Design review of a nanobody against a salivary secreted peptide

The target is a salivary secreted peptide from Ditrysia, and the sequence used here may be a single domain of it. The binder is a nanobody (VHH) of 123 residues. All structures and binding effects described here are computed predictions, not measurements.

Target sequence: MRAFTVLLIACLLSACSAQSHDLSLGQLTYRDIVLYKINEYKYGFPFIVRTSEIEYPEPGQQNFAYISAIYVKDHYTDGNGGYPIVKSGGVGQKFVKLKLKSQRGHGFNFTVTIYGKY

Starting nanobody: QVQLVESGGALVQPGGSLRLSCAASGFTFDGAVMRWYRQAPGKEREWVAGIFLEIGKTIYEDSVKGRFTISRDDARNTVYLQMNSLKPEDTAVYYCAAFVRERSRPGGVRPYWGQGTQVTVSS

Predicted starting complex, target first:
């Protein structure tokens, strides 16, 4: 393999992307509003996978709006951020359960925003 | 406590441009949904454009797409409506609205309105 070819590929990969693990589901319309927003953070710890579970509506609360869109912003930009996973519900439903899961040895820092309309 | 103040309305010639401002206070700006509406004489208030401030997504009514653009200045808690290629049918009072989530009440979102600013497009 040619040395300058390897260098160009490495440069292009480094230069071409910030590595974030955002989630974007559904479509916004002009009538949608913010139903729910939460910031969810866990520090990293060696050899450990970190998790959080997000439920909307929260236990003991009710939601009468259908969910139009779910956005999860990963505040890591270096590829070490976690992964958001839809466990149940979501777009077109009145509820959602999300799991936020870190990479081993890393934490995560997510903002979850849920949109919908009444 | 929530206040919205529109400004920048004026008389302009067809084909001209204006920038409206909506200065906001009394709520967390970057988590809001902000919308522009307009009301022409004898007509119902109609939606023109909106921005989802958290994610920066903008949506426009079809008749203004390509002519109107929302922007923001987070330091001033202000959204702008840049209006280009203005037509006589754009004549209206323009209103800013904010939709703010009430975290302690289901269905607690309510709109807050500014007082409006007059835009007149005429020769």

Residues are numbered sequentially along each chain, not by an antibody scheme. The site on the target takes in the strand residues S24, L25, I33 to I38, Y71, K73, T111, T113 and Y115, along with the loop from L28 to D32 and the loop residues E58 and Y118.

In the starting model, the binder's R35, W47, F52, K57 and I59 gather around the target's L28 to D32 loop, while its V33, F99 and V109 rest against target I33. Binder E54 and I55 lie on the strands, and R101 reaches target L35 and Y36. Each mutant is made from, and compared with, the working design, meaning the best-ranked sequence up to that point.

G31D, in CDR1, is predicted to improve binding greatly. The glycine only grazes target V34 and K37, whereas the aspartate forms a salt bridge with K37. Binder E54 stops packing against that lysine, but the new charge pair appears to outweigh the loss. G31D enters the working design.

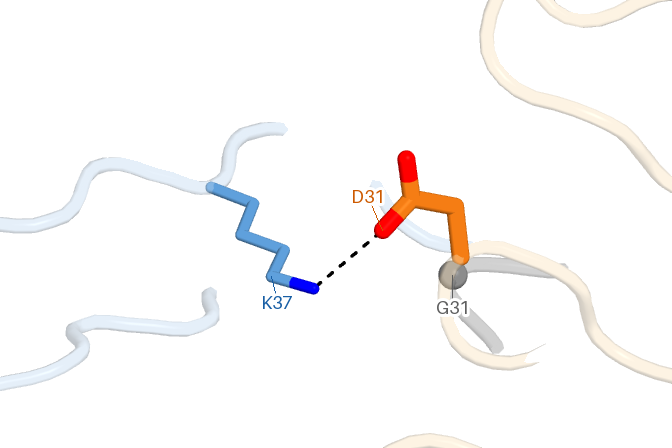
G31D beside target K37, with the old residue in gray, the new side chain in orange and the target in blue. Only one of the repeated predictions is pictured each time, with dashes for its possible hydrogen bonds; some don't hold up in repeat predictions, and the text doesn't count them.

F52L, in CDR2, ranks far lower and is not kept. The phenylalanine sits against target L28, D32 and Y115, spanning loop and strand. With leucine the model finds no reliable placement for the binder, which suggests that a smaller, branched hydrophobic group cannot stand in for the flat ring.

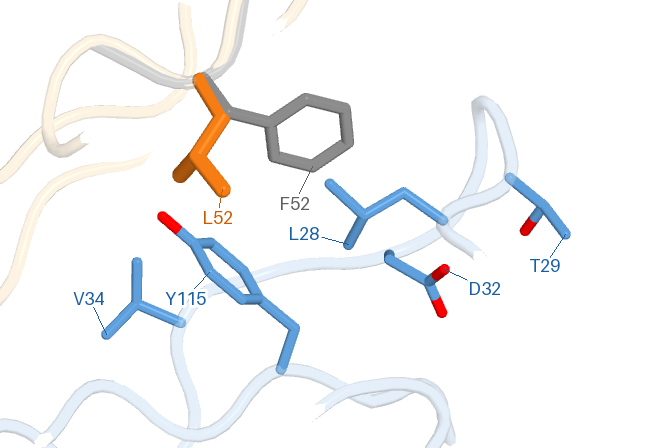
F52L laid onto the earlier design's pose, with target L28, T29, D32, V34 and Y115.

For R35S, in CDR1, the predicted effect is strongly negative. The arginine hydrogen-bonds to the backbone of target Y30, R31 and D32 and lies against R31, while serine makes no consistent contact with the target. Arginine's long side chain ends in a group well suited to backbone carbonyls, and serine is probably too short to reach them. The binder keeps R35.

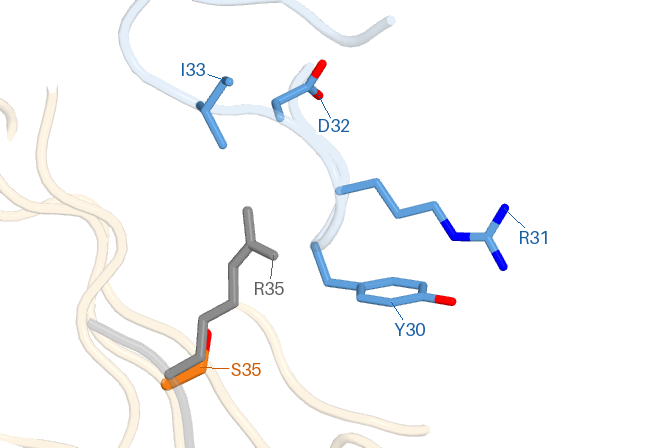
R35S with target Y30, R31, D32 and I33.

D31T makes the nanobody much less likely to bind, by the model. Threonine still touches target K37, and binder E54 resumes packing on that lysine, but the salt bridge from position 31 is gone. Since glycine and threonine both fall well short of aspartate, the negative charge seems to matter more than contact alone. D31 stays.

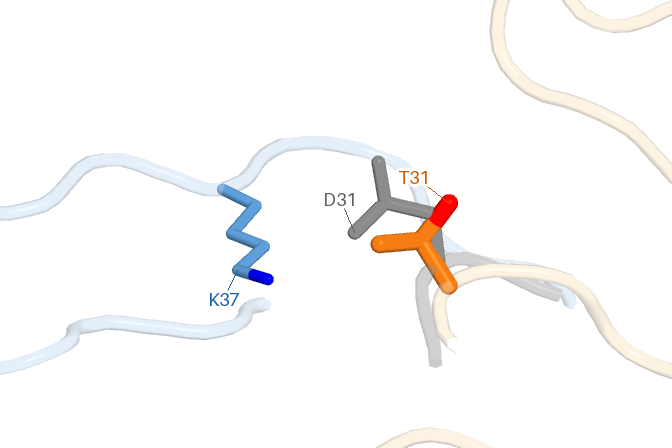
D31T next to target K37.

F52Y is predicted to impair binding severely. Tyrosine adds only a hydroxyl to the ring that meets target L28, D32 and Y115, yet the mutant has no dependable modelled pose. There may be no room for that hydroxyl, or no partner to offset the cost of burying it. The change is dropped.

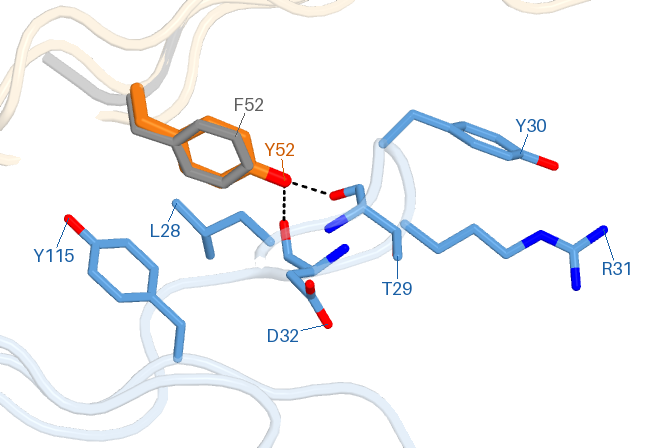
F52Y among target L28, T29, Y30, R31, D32 and Y115.

I55Y, in CDR2, ranks higher. Isoleucine contacts target Y71 and Y115, and tyrosine keeps both while extending to S24 and L28. The larger side chain plausibly covers more of this partly aromatic surface. Elsewhere, binder D30 gains a backbone hydrogen bond to target K37 and binder E54 packs on K37 again, so some of the benefit may come from a small shift in fit. I55Y is carried forward with G31D.

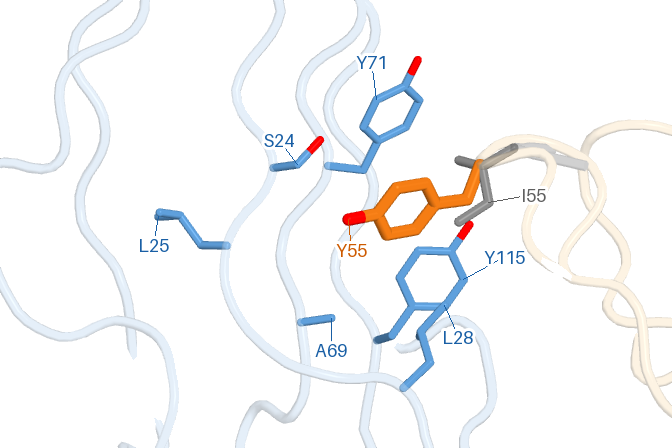
I55Y with target S24, L25, L28, A69, Y71 and Y115.

The neighbouring change E54D has a large negative predicted effect. In the working design, the glutamate forms salt bridges with target K37 and K73 and lies against K37 and T111. Aspartate holds the K37 bridge, touches T113 and hydrogen-bonds to T113 and Y115, but it no longer pairs with K73. Binder I59 also gains contact with target L28, while binder V33 loses contact with target I33. The charge is the same, so the likely cause is the shorter reach, for which the new hydrogen bonds do not seem to compensate. E54 is retained.

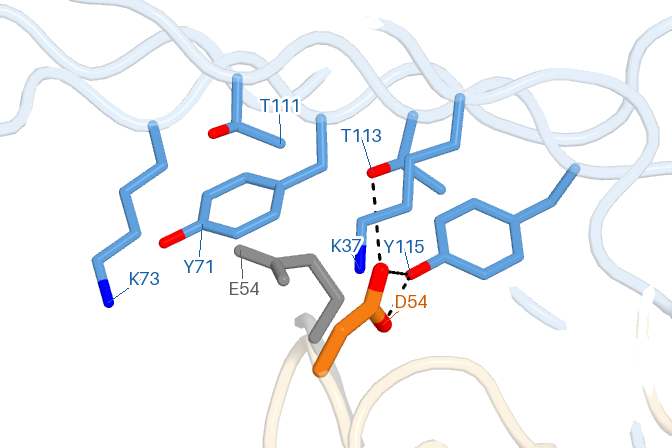
E54D with target K37, Y71, K73, T111, T113 and Y115.

P106N, in CDR3, leaves predicted binding essentially unchanged. Proline hardly meets target Q61, and asparagine makes a hydrogen bond to it. Such a bond outside the main site may be worth little more than the bonds to water that it replaces. The working design keeps its proline.

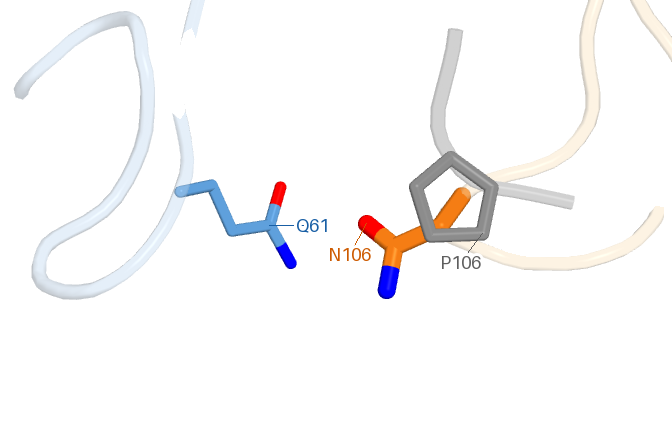
P106N beside target Q61.

With R101D, also in CDR3, the model rates binding as far less likely. The arginine rests against target V34 in the current working design, and the aspartate mutant cannot be placed with confidence. A short, charged side chain is probably a poor match for this largely hydrophobic stretch of strand, even with target K37 close by. The change is set aside.

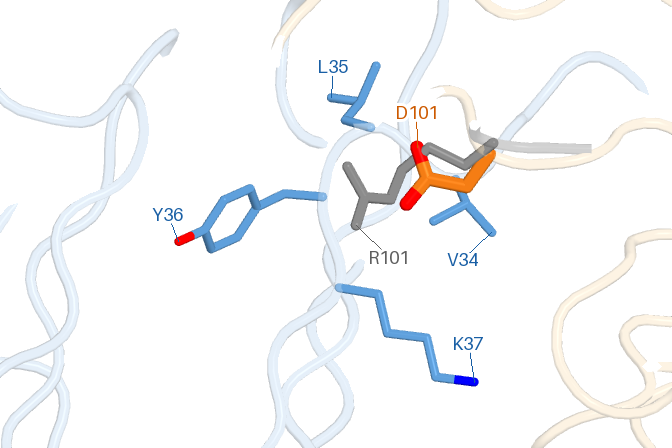
R101D along target V34, L35, Y36 and K37.

R35I ranks far below the working design and is discarded. No convincing complex is predicted, and the isoleucine side chain cannot supply arginine's hydrogen bonds to the backbone of target Y30, R31 and D32. Taken with the serine mutant, this suggests that the position needs both length and hydrogen-bond donors.

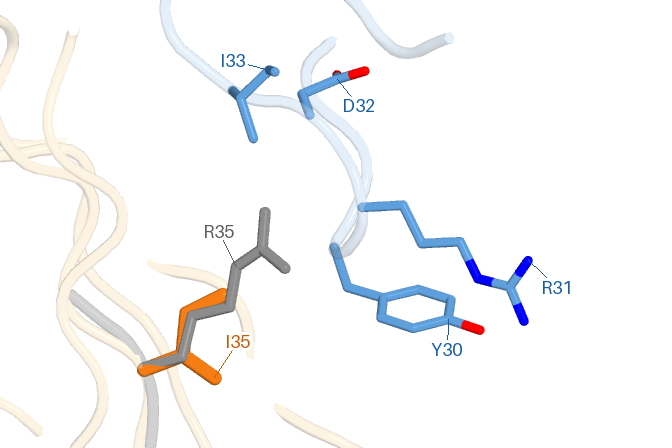
R35I laid onto the earlier design's pose, with target Y30, R31, D32 and I33.

V33Y, in CDR1, is predicted to impair binding greatly. Valine makes a compact hydrophobic contact with target I33, but with tyrosine the model settles on no trustworthy arrangement. Crowding is a reasonable explanation, as a large ring would have to fit where a small side chain already meets the target. Valine remains.

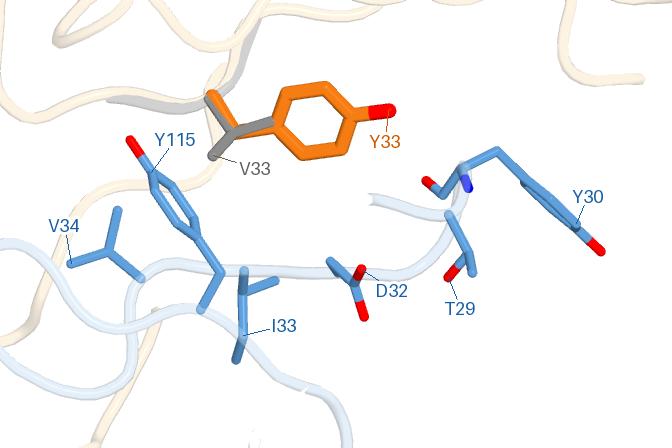
V33Y laid onto the earlier design's pose, with target T29, Y30, D32, I33, V34 and Y115.

The predicted effect of F52M is strongly negative. Methionine is hydrophobic and flexible, but putting it in place of the ring against target L28, D32 and Y115 leaves the binding pose uncertain. It presumably lacks the broad, rigid face that this spot favors, and it is not adopted.

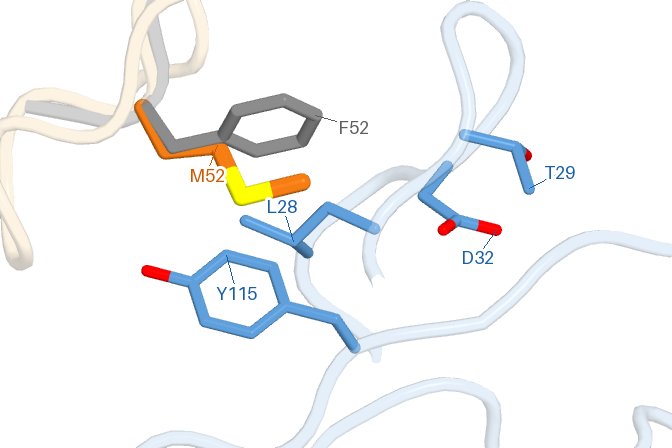
F52M superimposed on the earlier design's pose, with target L28, T29, D32 and Y115.

F52V also ranks far lower, again without a reliable pose. Valine is probably too small to span target L28, D32 and Y115 as phenylalanine does. Leucine, methionine and valine lack the ring and tyrosine enlarges it, so together these mutants point to a close fit around F52, which stays in the working design.

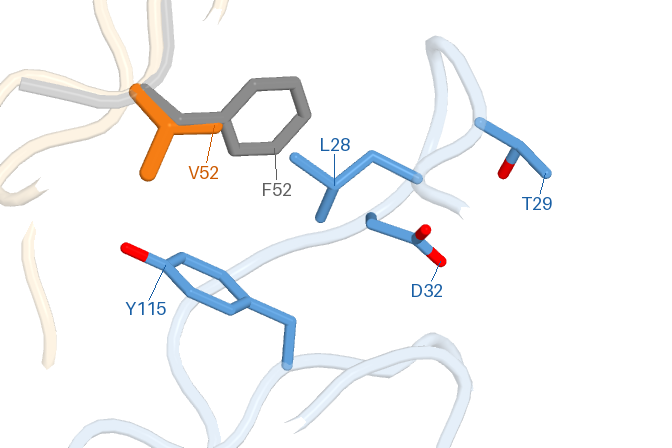
F52V superimposed on the earlier design's pose, with target L28, T29, D32 and Y115.

R101Y makes the nanobody more likely to bind, by the model. Where arginine touches only target V34, tyrosine lies along V34, L35, Y36 and K37, and binder R103 gains a salt bridge with target E58. The ring likely offers this strand a better packing surface than arginine does, and a much better one than aspartate, though the new salt bridge may share the credit. R101Y joins G31D and I55Y.

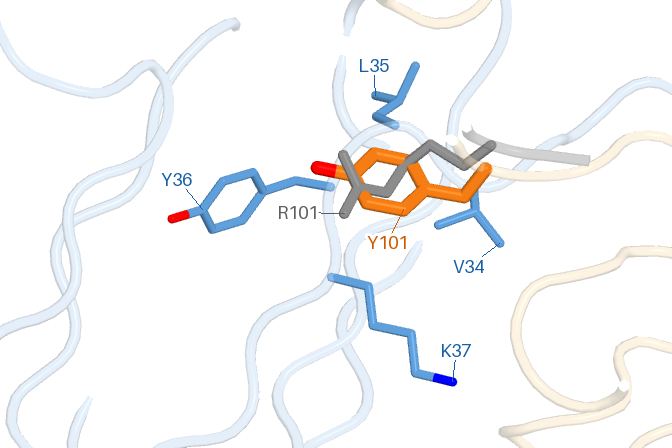
R101Y along target V34, L35, Y36 and K37.

Y55M ranks about level with the working design. Methionine preserves the contacts with target L28, Y71 and Y115, but gives up the packing and hydrogen bond that tyrosine now makes with S24. Binder E54 meanwhile trades contact with target T111 for Y71. Neither the ring nor the S24 bond appears essential, and what tyrosine and methionine share over isoleucine may be their reach to target L28. Y55 is kept.

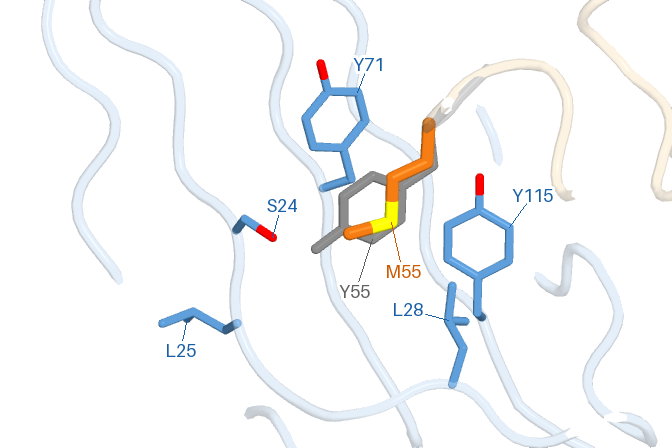
Y55M with target S24, L25, L28, Y71 and Y115.

The best design overall is G31D+I55Y+R101Y. It ranks far higher than the starting nanobody, and its interface is predicted with confidence.

Final nanobody: QVQLVESGGALVQPGGSLRLSCAASGFTFDDAVMRWYRQAPGKEREWVAGIFLEYGKTIYEDSVKGRFTISRDDARNTVYLQMNSLKPEDTAVYYCAAFVYERSRPGGVRPYWGQGTQVTVSS

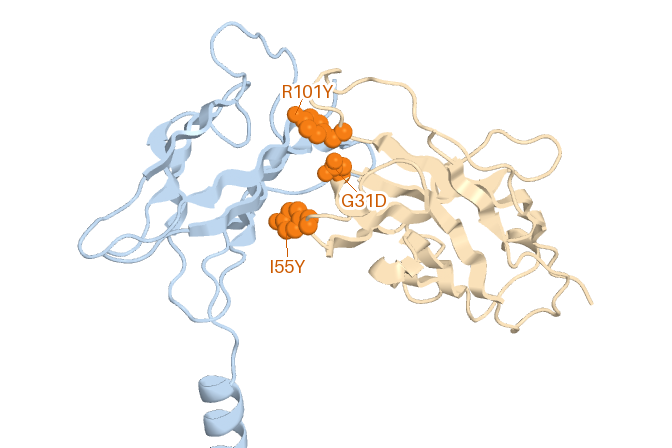
The whole final complex, with the target in pale blue, the binder in pale orange and the side chains of G31D+I55Y+R101Y as orange spheres.

At the target's L28 to D32 loop and adjoining I33, the predictions favor a binder with arginine at 35 to hydrogen-bond to the backbone, phenylalanine at 52 to cover L28, D32 and Y115, and a compact valine at 33. For the target's lysines, they favor aspartate at binder position 31 to pair with K37, and glutamate at 54 to reach both K37 and K73. Position 55 does best with a long, largely hydrophobic side chain, tyrosine or methionine, and position 101 with a tyrosine along target V34 to K37. Binder D30, W47, K57, I59, F99 and R103 also contact the target, but no mutant tests their importance.

The predictions argue against replacing binder F52 even with close relatives, putting a short residue at 35, adding a bulky ring at 33, removing the charge at 31, shortening the acid at 54 or placing aspartate at 101. They show little return from hydrogen bonds to target Q61 or S24, and favor matched charges at the lysines and broad packing across the strands.